# Minibinder variants against a bacterial acyl-CoA dehydrogenase C-terminal domain-containing protein

Target sequence: MAEAAWDLVLDSTKSGRPITSAYSDIREAPGYRFALADARTAIDTGRFHLLRAADAIDSAAHEGRILEAGERARLRGDTAVATLSFRNAVDLLLDIGGTRSFALSNPLQRVWRDIEVAGRHGLNNVLMNREEYALSLLGMDQAFPDYL

Starting binder: SALIERLEALVDELFDHVKTGKARETLIEILDTAIARSLMPNDEPGIEEDSRRLRYNIAFAMIVLANPYVKR

Here is the predicted structure of the unmutated complex.
Amino acid sequence: MAEAAWDLVLDSTKSGRPITSAYSDIREAPGYRFALADARTAIDTGRFHLLRAADAIDSAAHEGRILEAGERARLRGDTAVATLSFRNAVDLLLDIGGTRSFALSNPLQRVWRDIEVAGRHGLNNVLMNREEYALSLLGMDQAFPDYL
Amino acid sequence: SALIERLEALVDELFDHVKTGKARETLIEILDTAIARSLMPNDEPGIEEDSRRLRYNIAFAMIVLANPYVKR
């Protein structure tokens, strides 16, 4: 999901950053490199959670079993954390790009809109998914009934 | 575009592949296809429609991972 945002910023940083760029001062700040590393880490964190969820699903399928309710609730926690991690990564990448990142001509702005909207889709609701995972951890097996 | 059509097909396949043990493989292809689509220029014809389809399909893929046994 957010790998596209990483690739866009990485391309702009490594291959296409103008030598005469208006935000070269930002690039000289020590925090610039820390923000880039933090963005990569946030993307990796989100990917790890998505892959963990997929691996759990595949493991159950290979064993011919269905994941238990607690395991299914953890899948919702995985997707919620991944969404939040990807949003954090894109926010950091926007900080690196400065106010020029919000120009309508800038693909990074489109990626930001895409991830913010996708993460707020009703059935992919981060707040509800985190709540359901929390209920499972507390031994309250009553998941949201998906609005019933 | 051909990329968004491929993405839609992959997300549709993910719905089945969570039952056959291929969820990881399909997820990786979905992510790679979404990256390729997101790298398209802003002035590409149909870019806003492709963005809407991308948003929906990524959200749907996340929903399938979170709810692998729910029917469509």

All structures and outcomes here are computed from models of the binding interface, not measured.

## Step 1: A66G

The binder's Ala66, which rests against the target's Arg76 and Thr79 from helix 3, becomes glycine. The replacement is predicted to be harmless but brings no gain, so the starting binder remains the working design. Gly66 forms a backbone hydrogen bond to Arg76, which may offset the lost methyl packing.

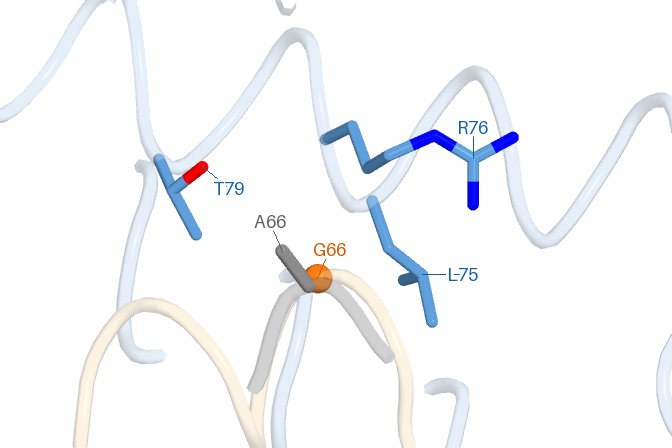
A66G, with the old residue in gray, the new one in orange and the target's Leu75, Arg76 and Thr79 in blue. These views use one predicted model apiece and draw its polar contacts as dashes; the text counts only contacts that most of the models share.

## Step 2: I63F

Phenylalanine replaces Ile63, a helix 3 residue touching the target's Leu123 and Asn124. The variant outperforms the start in silico and becomes the working design. Phe63 keeps only the Leu123 contact, but the binder's Tyr56 and Phe60 now join it there, and its Asn42 reaches the target's Pro107. A fuller hydrophobic cluster around Leu123 probably explains the gain.

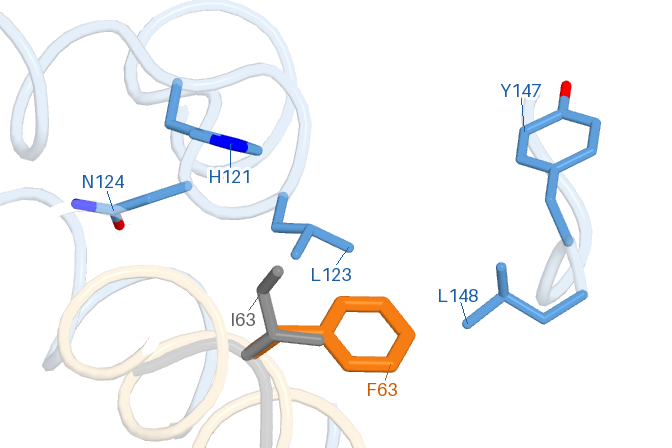
I63F beside the target's His121, Leu123, Asn124, Tyr147 and Leu148.

## Step 3: M62F

Met62 on the binder's helix 3, in contact with the target's Leu50, Thr79 and Asn124, becomes phenylalanine. The predicted effect is neutral, and methionine stays. The ring trades Thr79 for the target's Thr83 and Phe86, suggesting one set of packing contacts exchanged for an equivalent one.

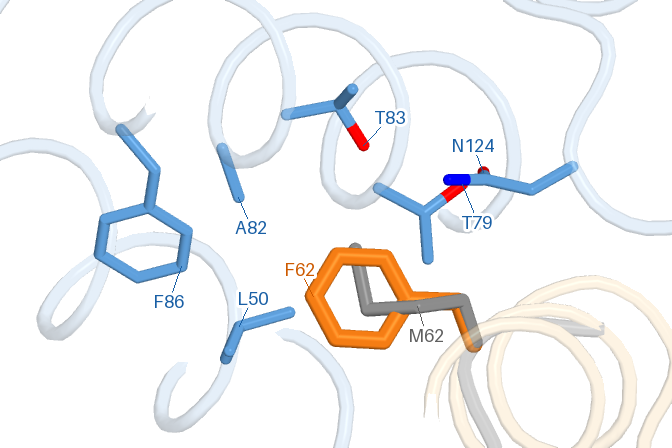
M62F among the target's Leu50, Thr79, Thr83, Phe86 and Asn124.

## Step 4: R24L

Leucine replaces Arg24 on helix 2, which lies against the target's Leu51, forms a salt bridge with Asp55 and makes a backbone hydrogen bond to Asp58. This variant underperforms in silico and is dropped. Leu24 retains Leu51 and Asp58 and adds the target's Ala54, while the binder's Ile28 loses Leu51. Nonpolar contact apparently cannot make up for the missing salt bridge.

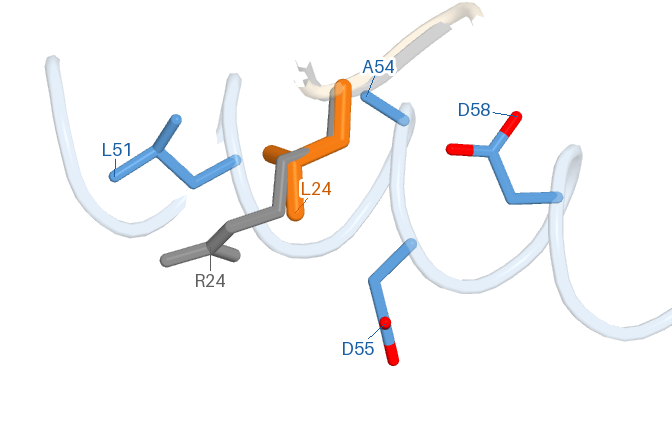
R24L with the target's Leu51, Ala54, Asp55 and Asp58.

## Step 5: L54K

The binder's Leu54, on helix 3 against the target's Met1, becomes lysine. The change is predicted to be harmful, so leucine is retained. Lys54 still touches Met1 and gains a salt bridge to the target's Asp114. Since the binder's Ser51 and Arg55 already engage that acid, another partner may not repay the loss of a hydrophobic side chain.

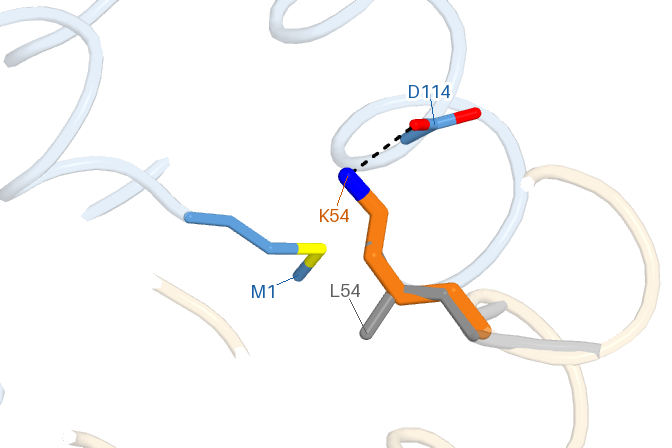
L54K next to the target's Met1 and Asp114.

## Step 6: F60L

Phe60, one of the helix 3 residues around the target's Leu123, becomes leucine. This replacement is predicted to be helpful and joins the working design. Leu60 maintains the contact, while the binder's Ala23 and Val70 pick up the target's Ile57 and Tyr147, respectively, and its Asn42 leaves Pro107. The smaller side chain may let the binder settle more closely.

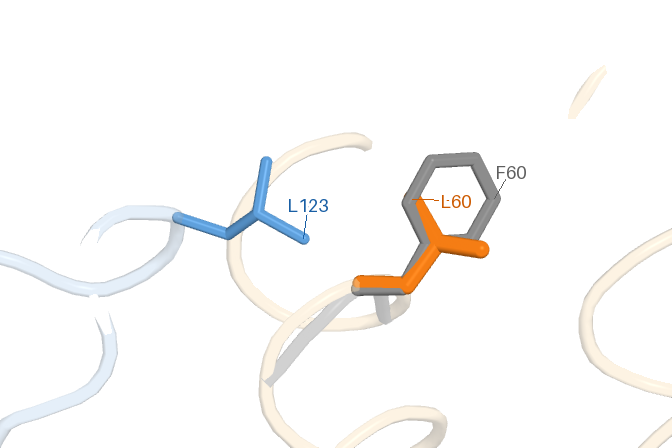
F60L beside the target's Leu123.

## Step 7: Y56A

Alanine replaces Tyr56, which also leans on the target's Leu123 from helix 3. In silico, the result underperforms the working design and is set aside. Ala56 only grazes the target's His121, and is probably too short to help cover Leu123.

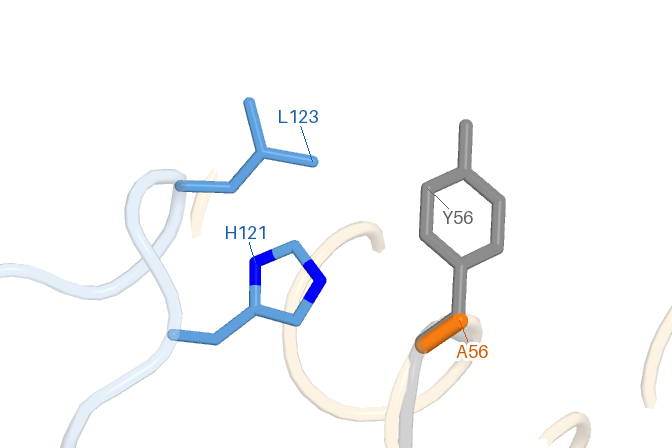
Y56A with the target's His121 and Leu123.

## Step 8: Y56W

The binder's Tyr56, still against the target's Leu123, now becomes tryptophan. The replacement is predicted to be harmful, and tyrosine stays. Trp56 lies on the target's His121 instead. Both replacements here give up Leu123, which suggests that this particular contact matters more than bulk.

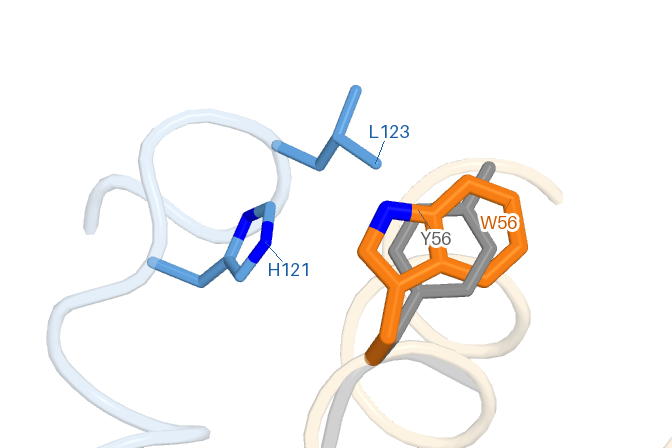
Y56W near the target's His121 and Leu123.

## Step 9: I35D

Ile35 on helix 2, which touches the target's Glu3, becomes aspartate. The variant outperforms the working design in silico and takes its place. Asp35 keeps the Glu3 contact and hydrogen-bonds to the backbone of the target's Met1. Elsewhere, the binder's Leu31 and Ile58 gain the target's Leu50 and Ala118, respectively, while its Met62 loses Thr79. A carboxylate likely suits the exposed backbone at the start of the target chain, despite the neighboring glutamate.

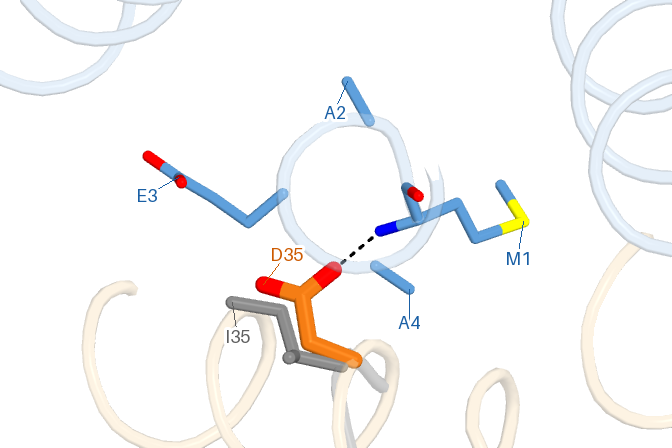
I35D alongside the target's Met1, Ala2, Glu3 and Ala4.

## Step 10: R55T

Threonine replaces Arg55 on helix 3, which contacts the target's Val117 and pairs with Asp114, close to the likewise positive Arg113. The swap is predicted to be harmless, though no improvement, and is not adopted. Thr55 touches the target's Asp114, Val117 and Ala118. Less repulsion and extra packing may balance the lost salt bridge.

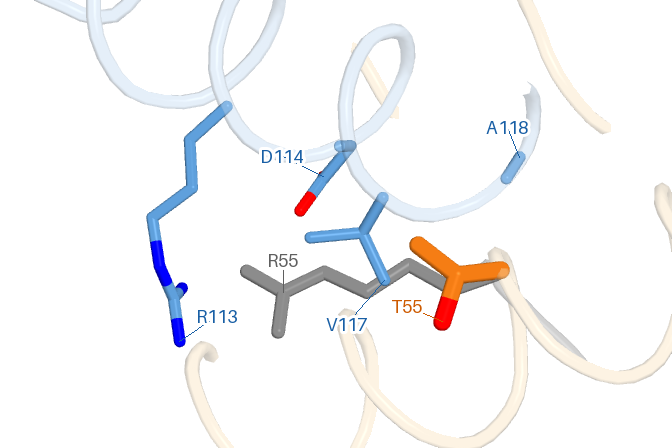
R55T with the target's Arg113, Asp114, Val117 and Ala118.

## Step 11: T20Y

Thr20 on helix 1, which only brushes the target's Ala61 and His62, becomes tyrosine. The variant underperforms by a wide margin in silico and is discarded. Tyr20 has the same faint contacts, so they do not explain the drop.

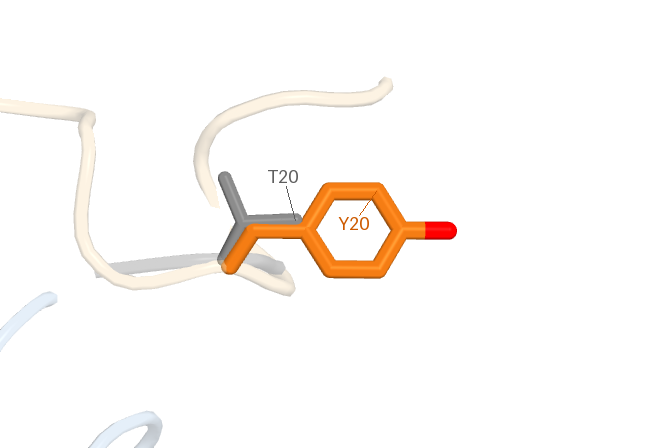
T20Y, with no target residue close enough to be drawn.

## Step 12: K19W

Tryptophan replaces Lys19, a helix 1 residue in marginal contact with the target's Ala61. This is predicted to be very harmful, and lysine is kept. Trp19 finds no stable partner, the binder shifts on the target, and its Leu27 loses the target's Leu51. The damage seems to involve overall placement more than any local contact.

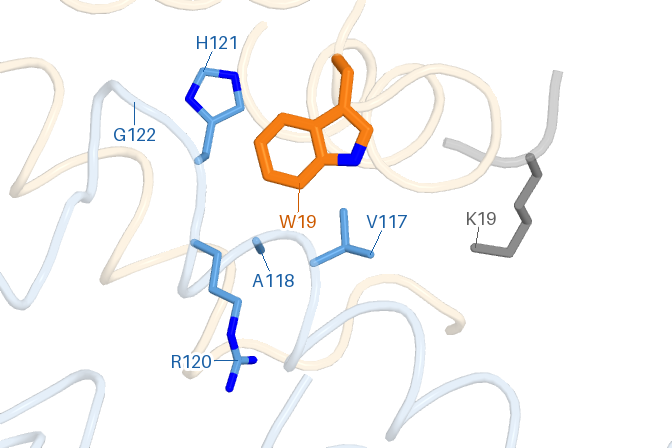
K19W, with the old binder laid onto the new pose, near the target's Val117, Ala118, Arg120, His121 and Gly122.

## Step 13: A23Y

Ala23 on helix 2 sits against the target's Ala54 and Ile57, with a backbone hydrogen bond to Asp58, and becomes tyrosine. The variant underperforms in silico and is not kept. Tyr23 preserves all three contacts, but the binder's Val18 and Leu27 lose the target's Ile57 and Leu51, respectively. The ring may wedge these neighbors away.

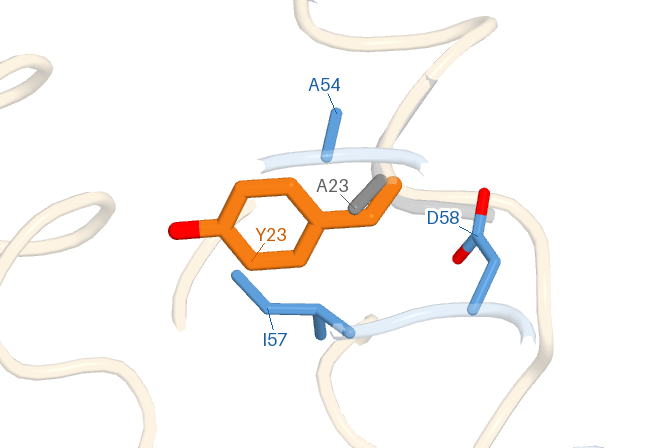
A23Y against the target's Ala54, Ile57 and Asp58.

## Step 14: R37I

Isoleucine replaces Arg37 on helix 2, which scarcely reaches the target's Arg110. The prediction is essentially unchanged, and the working design keeps arginine. Ile37 is just as peripheral, suggesting that this side chain contributes little to the interface.

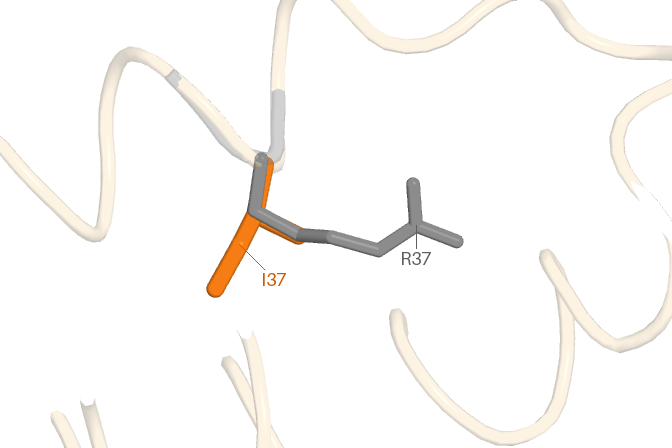
R37I, with no target residue near enough to appear.

## Step 15: A59H

The binder's Ala59, on helix 3 against the target's His121, becomes histidine. Predicted to be harmful, the replacement is left out. His59 hydrogen-bonds to His121, touches the target's Ala118 and Leu123, and makes a backbone hydrogen bond to Asn124. However, the binder's Tyr56 and Leu60 lose Leu123, and its Met62 trades Asn124 for Thr79. The new bonds probably do not compensate for the disrupted hydrophobic cluster.

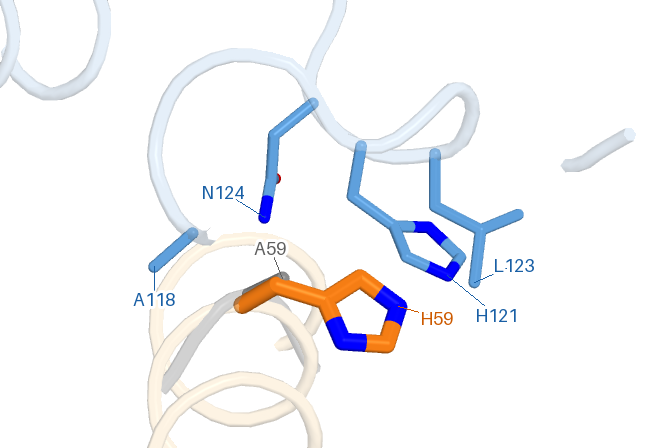
A59H among the target's Ala118, His121, Leu123 and Asn124.

## Step 16: A66R

Arginine replaces Ala66 at the end of helix 3, where the methyl group meets the target's Arg76 and Thr79. The variant underperforms severely in silico and is rejected. It cannot be placed reliably on the target, so its contacts are unknown. Crowding and repulsion from Arg76 are plausible causes, consistent with glycine being tolerated here.

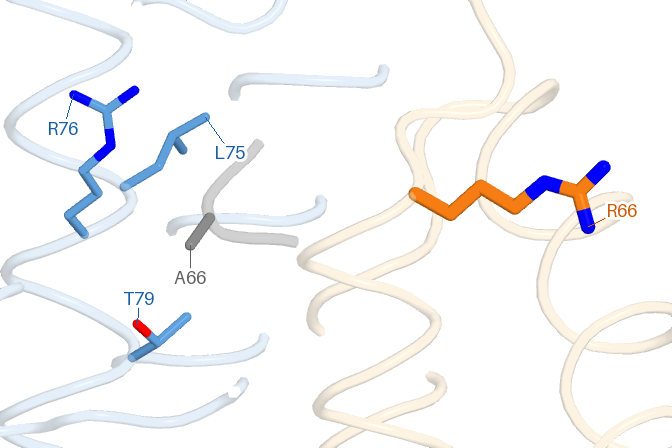
A66R, laid onto the earlier design's pose, with the target's Leu75, Arg76 and Thr79.

## Final design: I35D+F60L+I63F

The best design in the series carries these three replacements. It far outperforms the start in silico, and its interface is predicted with confidence.

Final binder: SALIERLEALVDELFDHVKTGKARETLIEILDTADARSLMPNDEPGIEEDSRRLRYNIALAMFVLANPYVKR

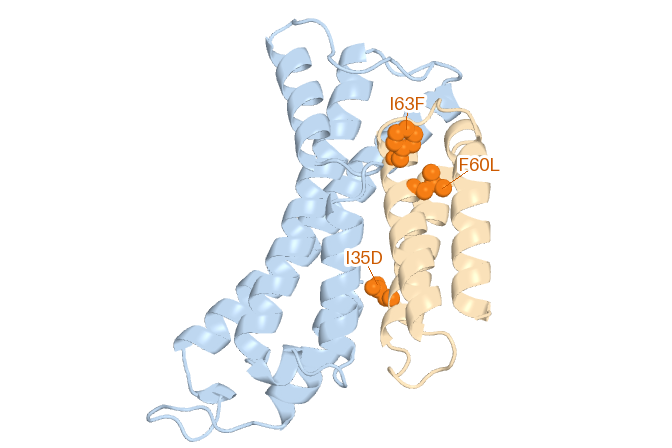
The final complex, with the target in pale blue, the binder in pale orange and the side chains changed by I35D+F60L+I63F as orange spheres.

## What this target wants from a binder

The predictions favor a hydrophobic cluster around the target's Leu123, built from the binder's Tyr56, Leu60 and Phe63, the last of which also reaches the target's Tyr147 in the final model. Fit seems to count for more than size: position 63 benefits from a ring, position 60 from losing one, and position 56 prefers tyrosine to alanine or tryptophan. Leucine is preferred to lysine at binder position 54, against the target's Met1.

Among polar contacts, the models favor the binder's Arg24 opposite the target's Asp55, and its Asp35 at the backbone of the target's Met1. The binder's Asn42, Glu48 and Ser51 engage the target's Arg110, Arg113 and Asp114, respectively, although no step tests them.

Binder positions 23, 59 and 66 are best kept small, whereas 37, 55 and 62 each tolerate the one alternative tried. The predictions argue against large aromatics at 19 and 20, and against adding hydrogen bonds or salt bridges at the expense of well-placed hydrophobic side chains.